Minibinder variants against a Pseudomonadota esterase

The target was an esterase from Pseudomonadota, possibly a single domain of it: MIVYLHGFNGGGSSAKAAWLRQHLPEITVLSPTYPAHMADLAPTVLRGFFARVRGEHSRDKRLLLVGSSMGGFWARYLAPELGAGMALINPAMHPETDLIGAVGMNKNEATGEEYALTGEQVKALALFKVPKCNPGVPTLVLLDEADEVLDYREAEAFYGDCGRVIVYPGGSHRFDHLAKALSEIRQLHDSL

The starting binder was: MVEYLRSLDYSKMTTQEKIKVIIKLAEYVVMNPEIPEVYPDRTKEELIEIFAEVAKEKLGFTDEDAEVLKKYAAYFDDNVIRKAIGVLLQV

Predicted complex (target, then binder):
Amino acid sequence: MIVYLHGFNGGGSSAKAAWLRQHLPEITVLSPTYPAHMADLAPTVLRGFFARVRGEHSRDKRLLLVGSSMGGFWARYLAPELGAGMALINPAMHPETDLIGAVGMNKNEATGEEYALTGEQVKALALFKVPKCNPGVPTLVLLDEADEVLDYREAEAFYGDCGRVIVYPGGSHRFDHLAKALSEIRQLHDSL
Amino acid sequence: MVEYLRSLDYSKMTTQEKIKVIIKLAEYVVMNPEIPEVYPDRTKEELIEIFAEVAKEKLGFTDEDAEVLKKYAAYFDDNVIRKAIGVLLQV
């Protein structure tokens, strides 16, 4: 089973989740909508989701989290407790600093929700920051070199000792290389 | 959990403190899968409204508190909301 975790201001209708579902027809691909920016709520919502879907898909013993941007931050936090592998797409390494520029009025275009992001909410994300990569978690990291939002070298340095890191030339923060990365994602899923 | 919910003085709490209680309740029902679900035939929109009304009745939530609760509850799965209502009804 693959669970796609969207990033900041995303939702379960993510184009990446839909693309994976289309190209991996023999694998269950799920994509919850969750409040990625809310440190006090996101873990509880996601744990509730995982408890439900693991019960509904109890014959599927494999769990791969595919986390994009801030979804990669939450995947890093949750994967050990779930006994999951993770495939991280341009992961956010420091959302407690990366999101400071987004403080103020926001709209989640995926859900239509309008909200005020506070500095306190952004700072609270640090409570969930995992300080070291975990060699007990099967890890794939997929990076576009030209990511205009995040420095790919931070994730490369963090995961280099405990995961398989792939840096694609060019690209973007959205990630332009999902088609090229598909076989690596499938291999990781099948090895769990 | 029922005893914990009964022990609090909600009249002295901010909306934010009351919402933290709701998040604790949601975490409790997530961690305890055997908790029975109530209202099996209600839609998510109906469950959110019932949850808010029961919080007003049992925990002394104001109308303002209830509106904030509904925004948070929209993120929960229906089964989590059904279990949470069932626990609140015992308060």

Every structure and effect on binding described here came from computed models of the complex, and none was measured.

The first candidate carried D77E, at a binder loop position where aspartate formed a salt bridge with target R52. The edit was predicted to boost binding and entered the parent sequence, the best design so far. E77 kept the bridge and also reached target G48 and F49. In this setting, the extra methylene probably let the side chain lie along the target helix while still pairing its charge.

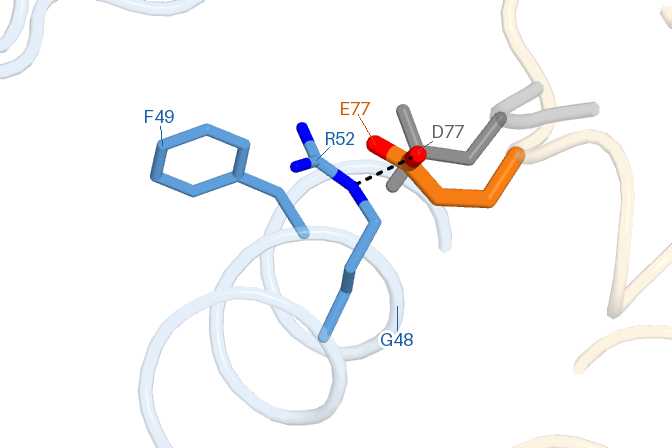
D77E is shown with the old side chain in gray, the new one in orange, and target G48, F49 and R52 in blue. Only one of the repeated predictions is pictured each time, with dashes for its possible hydrogen bonds; only those that persist from model to model count as bonds in the text.

M31R/Y75W changed a methionine in binder helix 2 that had no lasting target contact, and a tyrosine in helix 4 that touched target Y34, P35 and V45 and hydrogen-bonded to E113. The pair came out ahead in the prediction, and both edits were kept. W75 gave up the hydrogen bond but added target T33 and L41, while binder E27 gained a hydrogen bond to target T44. R31 sat near the like charge of target R47, so the broader indole ring seemed the likelier source of the gain, though neither edit was tested alone.

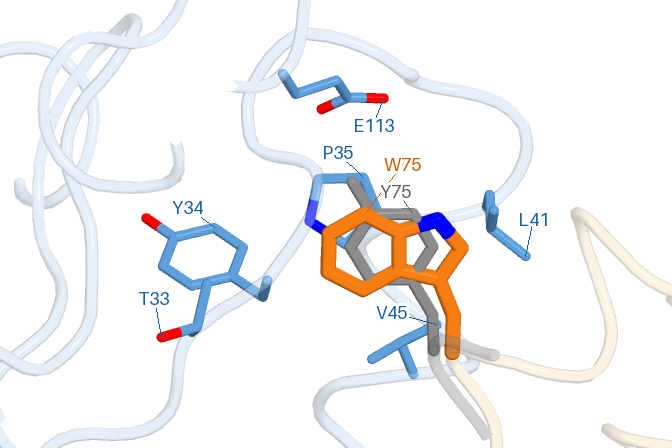
Y75W is shown with target T33, Y34, P35, L41, V45 and E113.

In I23N/E27Y, both edits fell in binder helix 2, where I23 rested against target D40 and L41, and E27 made a hydrogen bond to target T44 and a salt bridge to R47. The predicted effect was strongly negative, and the parent sequence stood. The binder could not be placed reliably, leaving no new contacts to interpret. Losing a hydrophobic contact and a charge pair together may have left this helix too little grip.

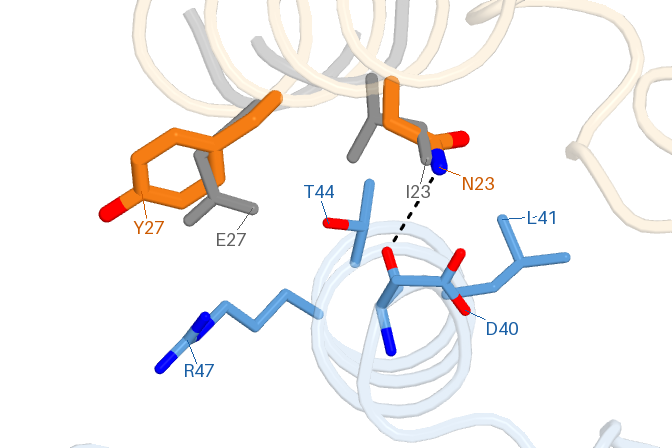
I23N and E27Y are shown with target D40, L41, T44 and R47.

Y72L/W75Q replaced two aromatic residues of binder helix 4. Y72 lay against target M38 and L41, and W75 covered target T33, Y34, P35, L41 and V45. This candidate was expected to hurt binding severely and was dropped. Its modelled position on the target was uncertain. Leucine and the polar glutamine probably could not cover this largely nonpolar patch as the two rings had.

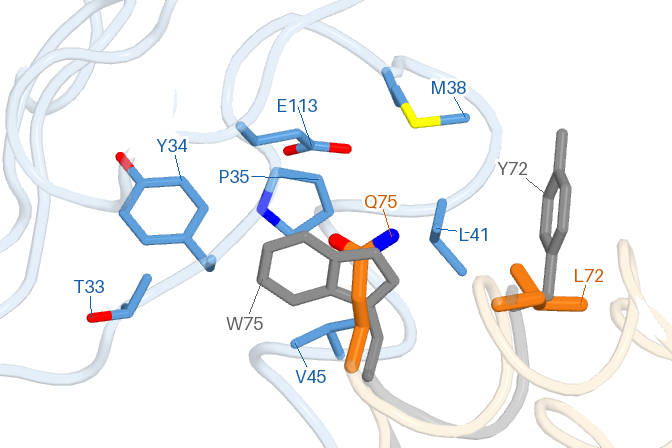
Y72L and W75Q appear with target residues including Y34, P35, M38 and L41.

F76V shrank a binder loop residue that contacted target L41 and V45. It came out behind in the prediction, so F76 stayed. Valine only grazed those two residues. Binder Y72 gained a hydrogen bond to target D40, but I23 lost target L41, and E77 lost target G48 and F49. The short, branched side chain may have changed how the surrounding interface sat.

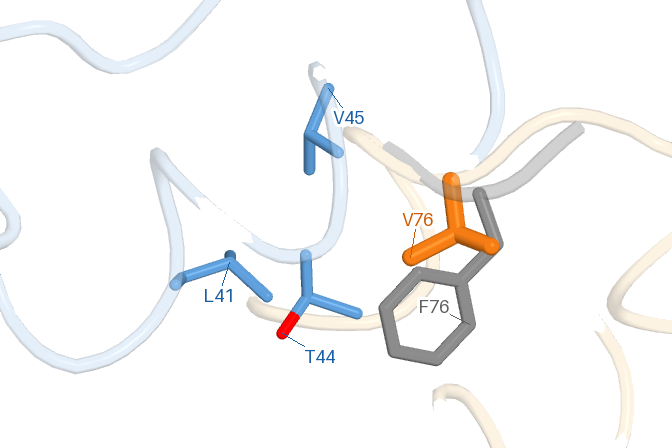
F76V is shown beside target L41, T44 and V45.

The next candidate was V30I/N79F. Binder V30, in helix 2, touched target R47 and G48, while N79, in helix 5, had no consistent partner. The pair was expected to help and joined the parent sequence. I30 kept the valine's contacts, and F79 lay against target G48 and R52. Binder I23 and E27 settled against target T44 and Y72 hydrogen-bonded to target D40, while I23 lost target L41 and F76 lost target V45. Glycine leaves an open spot on a helix that a ring can cover, which may explain the gain, although the two edits were not separated.

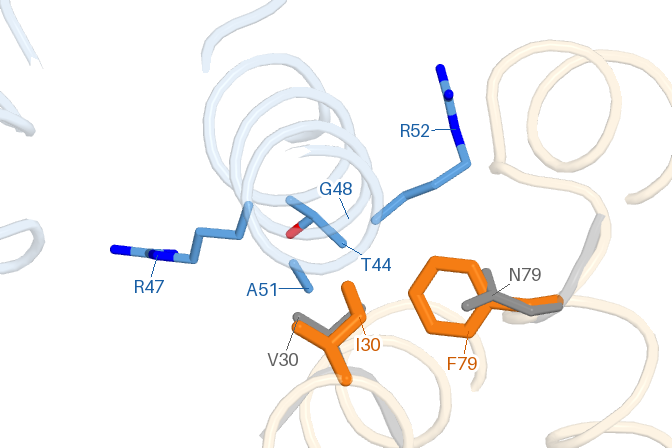
V30I and N79F are shown with target T44, R47, G48, A51 and R52.

Y72W/E77D enlarged one binder residue and shortened another. Y72 had touched target M38, D40 and L41, and E77 had touched target G48, F49 and R52. Predicted binding was essentially unchanged, and neither edit was kept. W72 had the same neighbors without the hydrogen bond to D40. D77 retained the salt bridge to R52 and hydrogen-bonded to the backbone of F49. Aspartate may have been adequate in this background, or the edits may have offset each other.

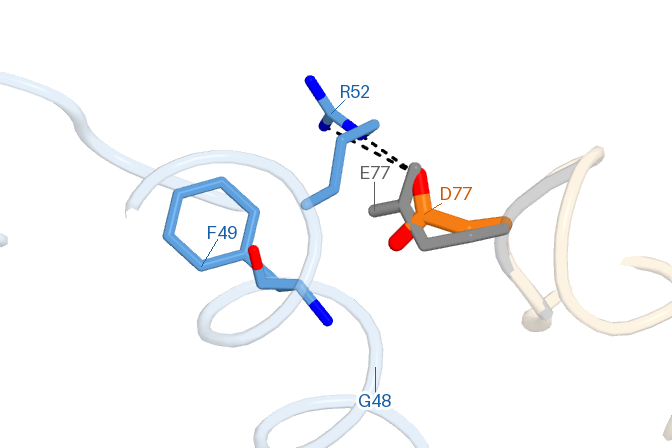
E77D is drawn with target G48, F49 and R52.

E27S/E77Y removed two binder carboxylates, which had paired with target R47 and R52 respectively. The candidate was predicted to diminish binding and was set aside. S27 still hydrogen-bonded to target T44, and Y77 still lay over target G48, F49 and R52, but both salt bridges were gone. Added contacts from binder I23 and I30 apparently did not make up for them.

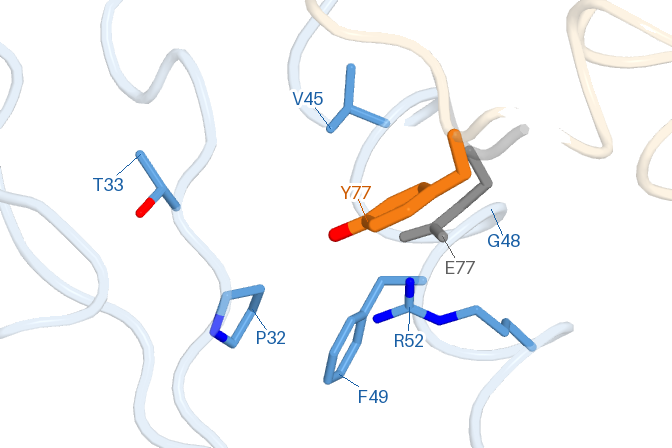
E77Y appears with target residues including V45, G48, F49 and R52.

E77I changed only the binder glutamate that lay along target G48 and F49 and bridged to R52. The predicted effect was negative, and glutamate was retained. Isoleucine touched F49 and R52 but lost G48 and could not pair with the arginine, suggesting that nonpolar contact alone was a poor substitute for an acid here.

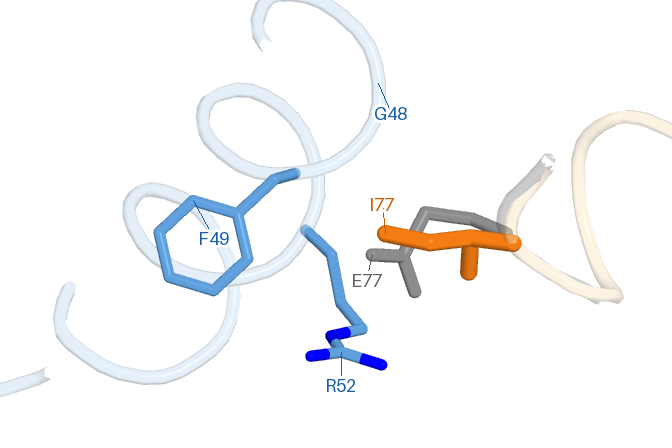
E77I is shown next to target G48, F49 and R52.

F76L returned to the binder loop phenylalanine, which by then touched only target L41. The prediction came out about level, and the parent sequence was left alone. L76 made glancing contact with target L41, T44 and V45, and binder W75 lost target V45. Contacts did not clearly explain why leucine was tolerated where valine had not been, though its greater length or lack of beta branching may have suited the loop.

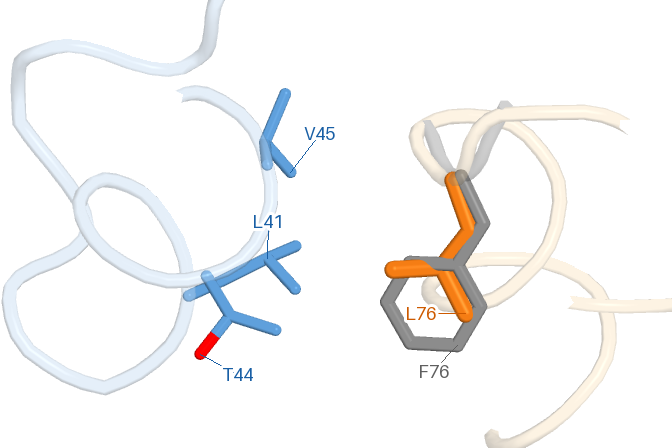
F76L is drawn with target L41, T44 and V45.

V54L altered a residue in binder helix 3 that did not engage the target. It made no appreciable difference to predicted binding and was not adopted. Leucine also stayed clear of the target, consistent with a conservative swap away from the interface.

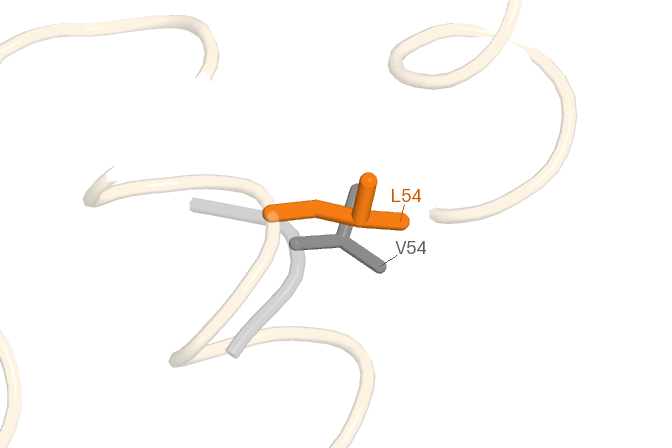
V54L is shown with no target residue near enough to draw.

I30R/R31E changed neighbors in binder helix 2, where I30 touched target R47 and G48 and R31 sat close to the positive charge of R47. The candidate came out far behind in the prediction and was discarded. R30 touched only G48, and E31 formed no lasting pair with R47. Binder F76 also lost target L41, and E77 lost target G48 and F49. Putting a positive charge where a hydrophobic residue had met an arginine was a plausible cause, though R31E could have contributed.

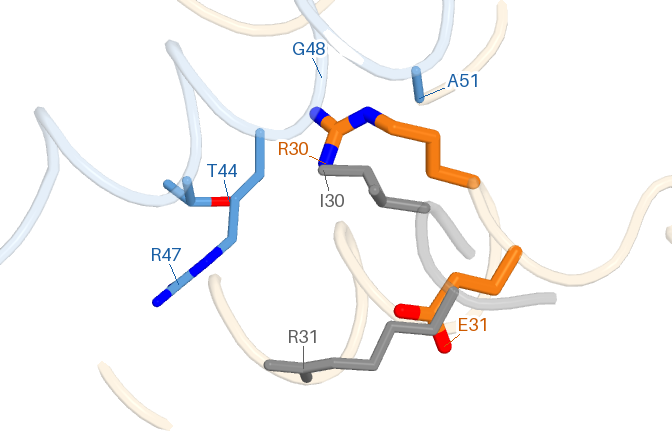
I30R and R31E are shown with target T44, R47, G48 and A51.

Y72F/W75G removed the binder hydroxyl that bonded to target D40, along with the indole that spanned target T33, Y34, P35, L41 and V45. The pair was expected to hurt and was not carried forward. F72 still touched target M38 and L41, whereas G75 scarcely reached V45. The lost ring was the likelier cause, and glycine may also have loosened helix 4.

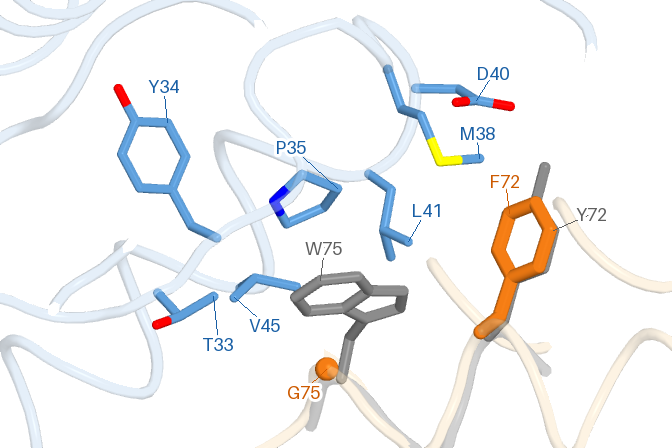
Y72F and W75G appear with target residues including Y34, P35, M38, D40 and L41.

In E27Y/W75K, tyrosine replaced the binder glutamate that held target T44 and R47, and lysine replaced the tryptophan on the patch around target P35. Binding was predicted to diminish, so the parent sequence remained. Y27 touched R47 with neither of the glutamate's polar links, and binder Y72 lost its hydrogen bond to target D40. K75 touched P35 and formed a salt bridge with target E113, which apparently could not repay the combined losses.

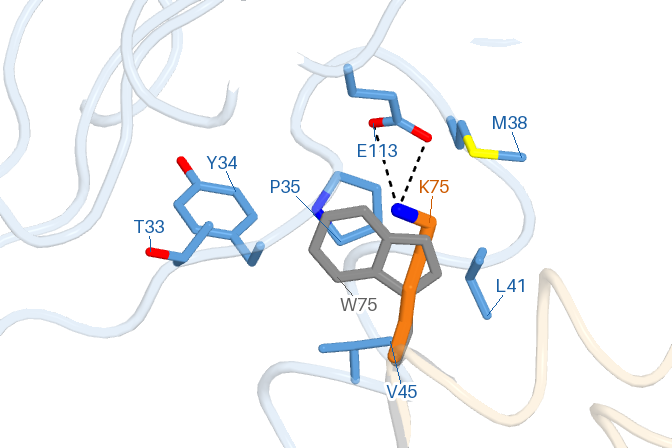
W75K is shown with target residues including Y34, P35, L41 and E113.

E27D/V91L shortened the binder acid facing target T44 and R47 and changed the binder's last residue, which lay off the interface. The predicted effect was neutral, and the edits were not kept. D27 preserved both the hydrogen bond and the salt bridge, binder I23 regained target D40 and L41, and L91 found no partner. The carboxylate at position 27 seemed to matter more than the length of its stem.

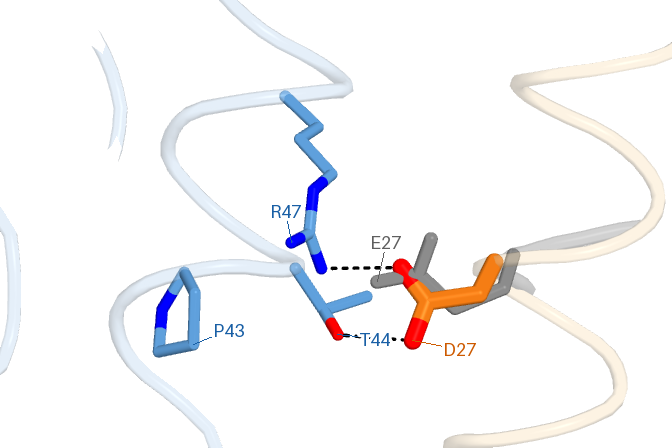
E27D is drawn beside target P43, T44 and R47.

I23E/E77F put an acid where binder I23 touched target T44, and a ring where binder E77 paired with target R52. The candidate was predicted to diminish binding sharply and was rejected. E23 lay against the like charge of target D40, which lost its hydrogen bond from binder Y72. F77 covered target G48, F49 and R52 without a salt bridge. Repulsion at one site probably compounded lost attraction at the other.

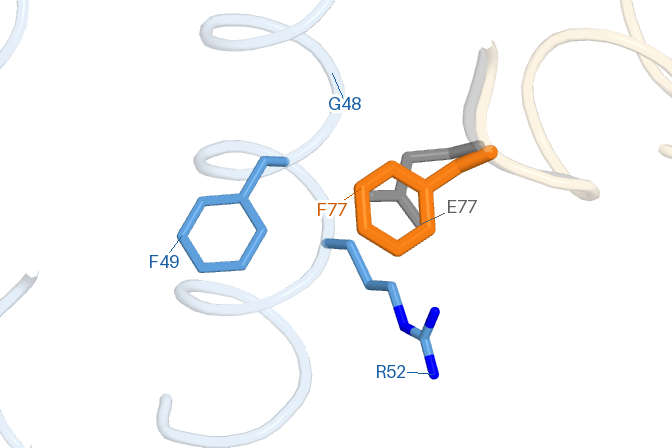
E77F is shown with target G48, F49 and R52.

Q16R changed a glutamine in binder helix 2 that made no regular contact with the target. Predicted binding held steady, and the parent sequence kept Q16. R16 formed a salt bridge with target E120, but a charge pair at the rim of an interface may gain little over contact with water.

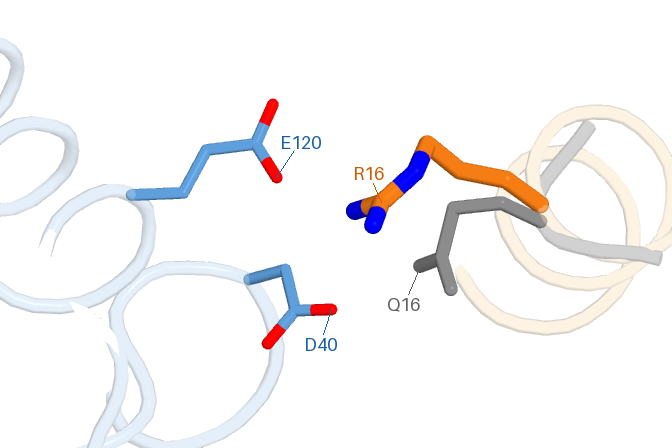
Q16R appears with target D40 and E120.

Y72I replaced the binder tyrosine that touched target M38 and L41 and hydrogen-bonded to D40. It came out neither ahead nor behind in the prediction and was not adopted. I72 touched only L41, while binder I23 gained target L41 and F76 gained target V45. Those contacts may have compensated, and the result suggested that position 72 did not require a ring.

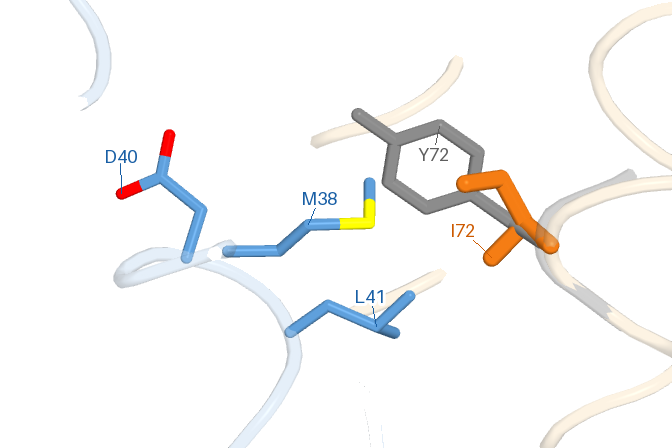
Y72I is shown with target M38, D40 and L41.

The best design overall carried V30I/M31R/Y75W/D77E/N79F. It came out far ahead of the start in the prediction, with a confidently modelled interface. Its sequence was: MVEYLRSLDYSKMTTQEKIKVIIKLAEYVIRNPEIPEVYPDRTKEELIEIFAEVAKEKLGFTDEDAEVLKKYAAWFEDFVIRKAIGVLLQV

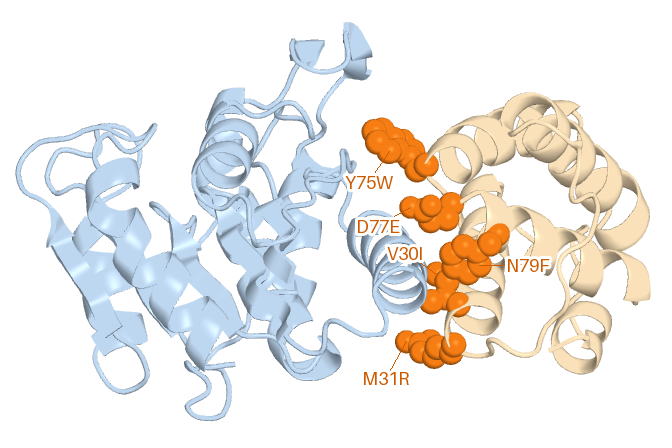
The final complex is shown with the target in pale blue, the binder in pale orange and the side chains that differ from the start as orange spheres.

The predictions favored a binder that covered the target's nonpolar surface from Y34 to G48 and paired acids with target R47 and R52. On the binder, that meant a large aromatic residue at 75, preferably tryptophan, and carboxylates at 27 and 77. Either acid appeared to serve at 27, while glutamate was the safer choice at 77. The favored designs also had hydrophobic residues at 23 and 30 and phenylalanine at 79, although these positions, like 27 and 75, were only changed in paired edits. Position 76 accepted phenylalanine or leucine, and 72 accepted tyrosine or isoleucine, and probably tryptophan. R31 was carried along without evidence of a benefit of its own.

The predictions argued against uncharged replacements for the two acids, glycine or flexible polar residues at 75, and valine at 76. Candidates with a polar or acidic residue at 23, near target D40, or arginine at 30, near target R47, were among the poorest. Edits at binder positions 16, 54 and 91 brought no evident gain in predicted binding, even when one added a salt bridge.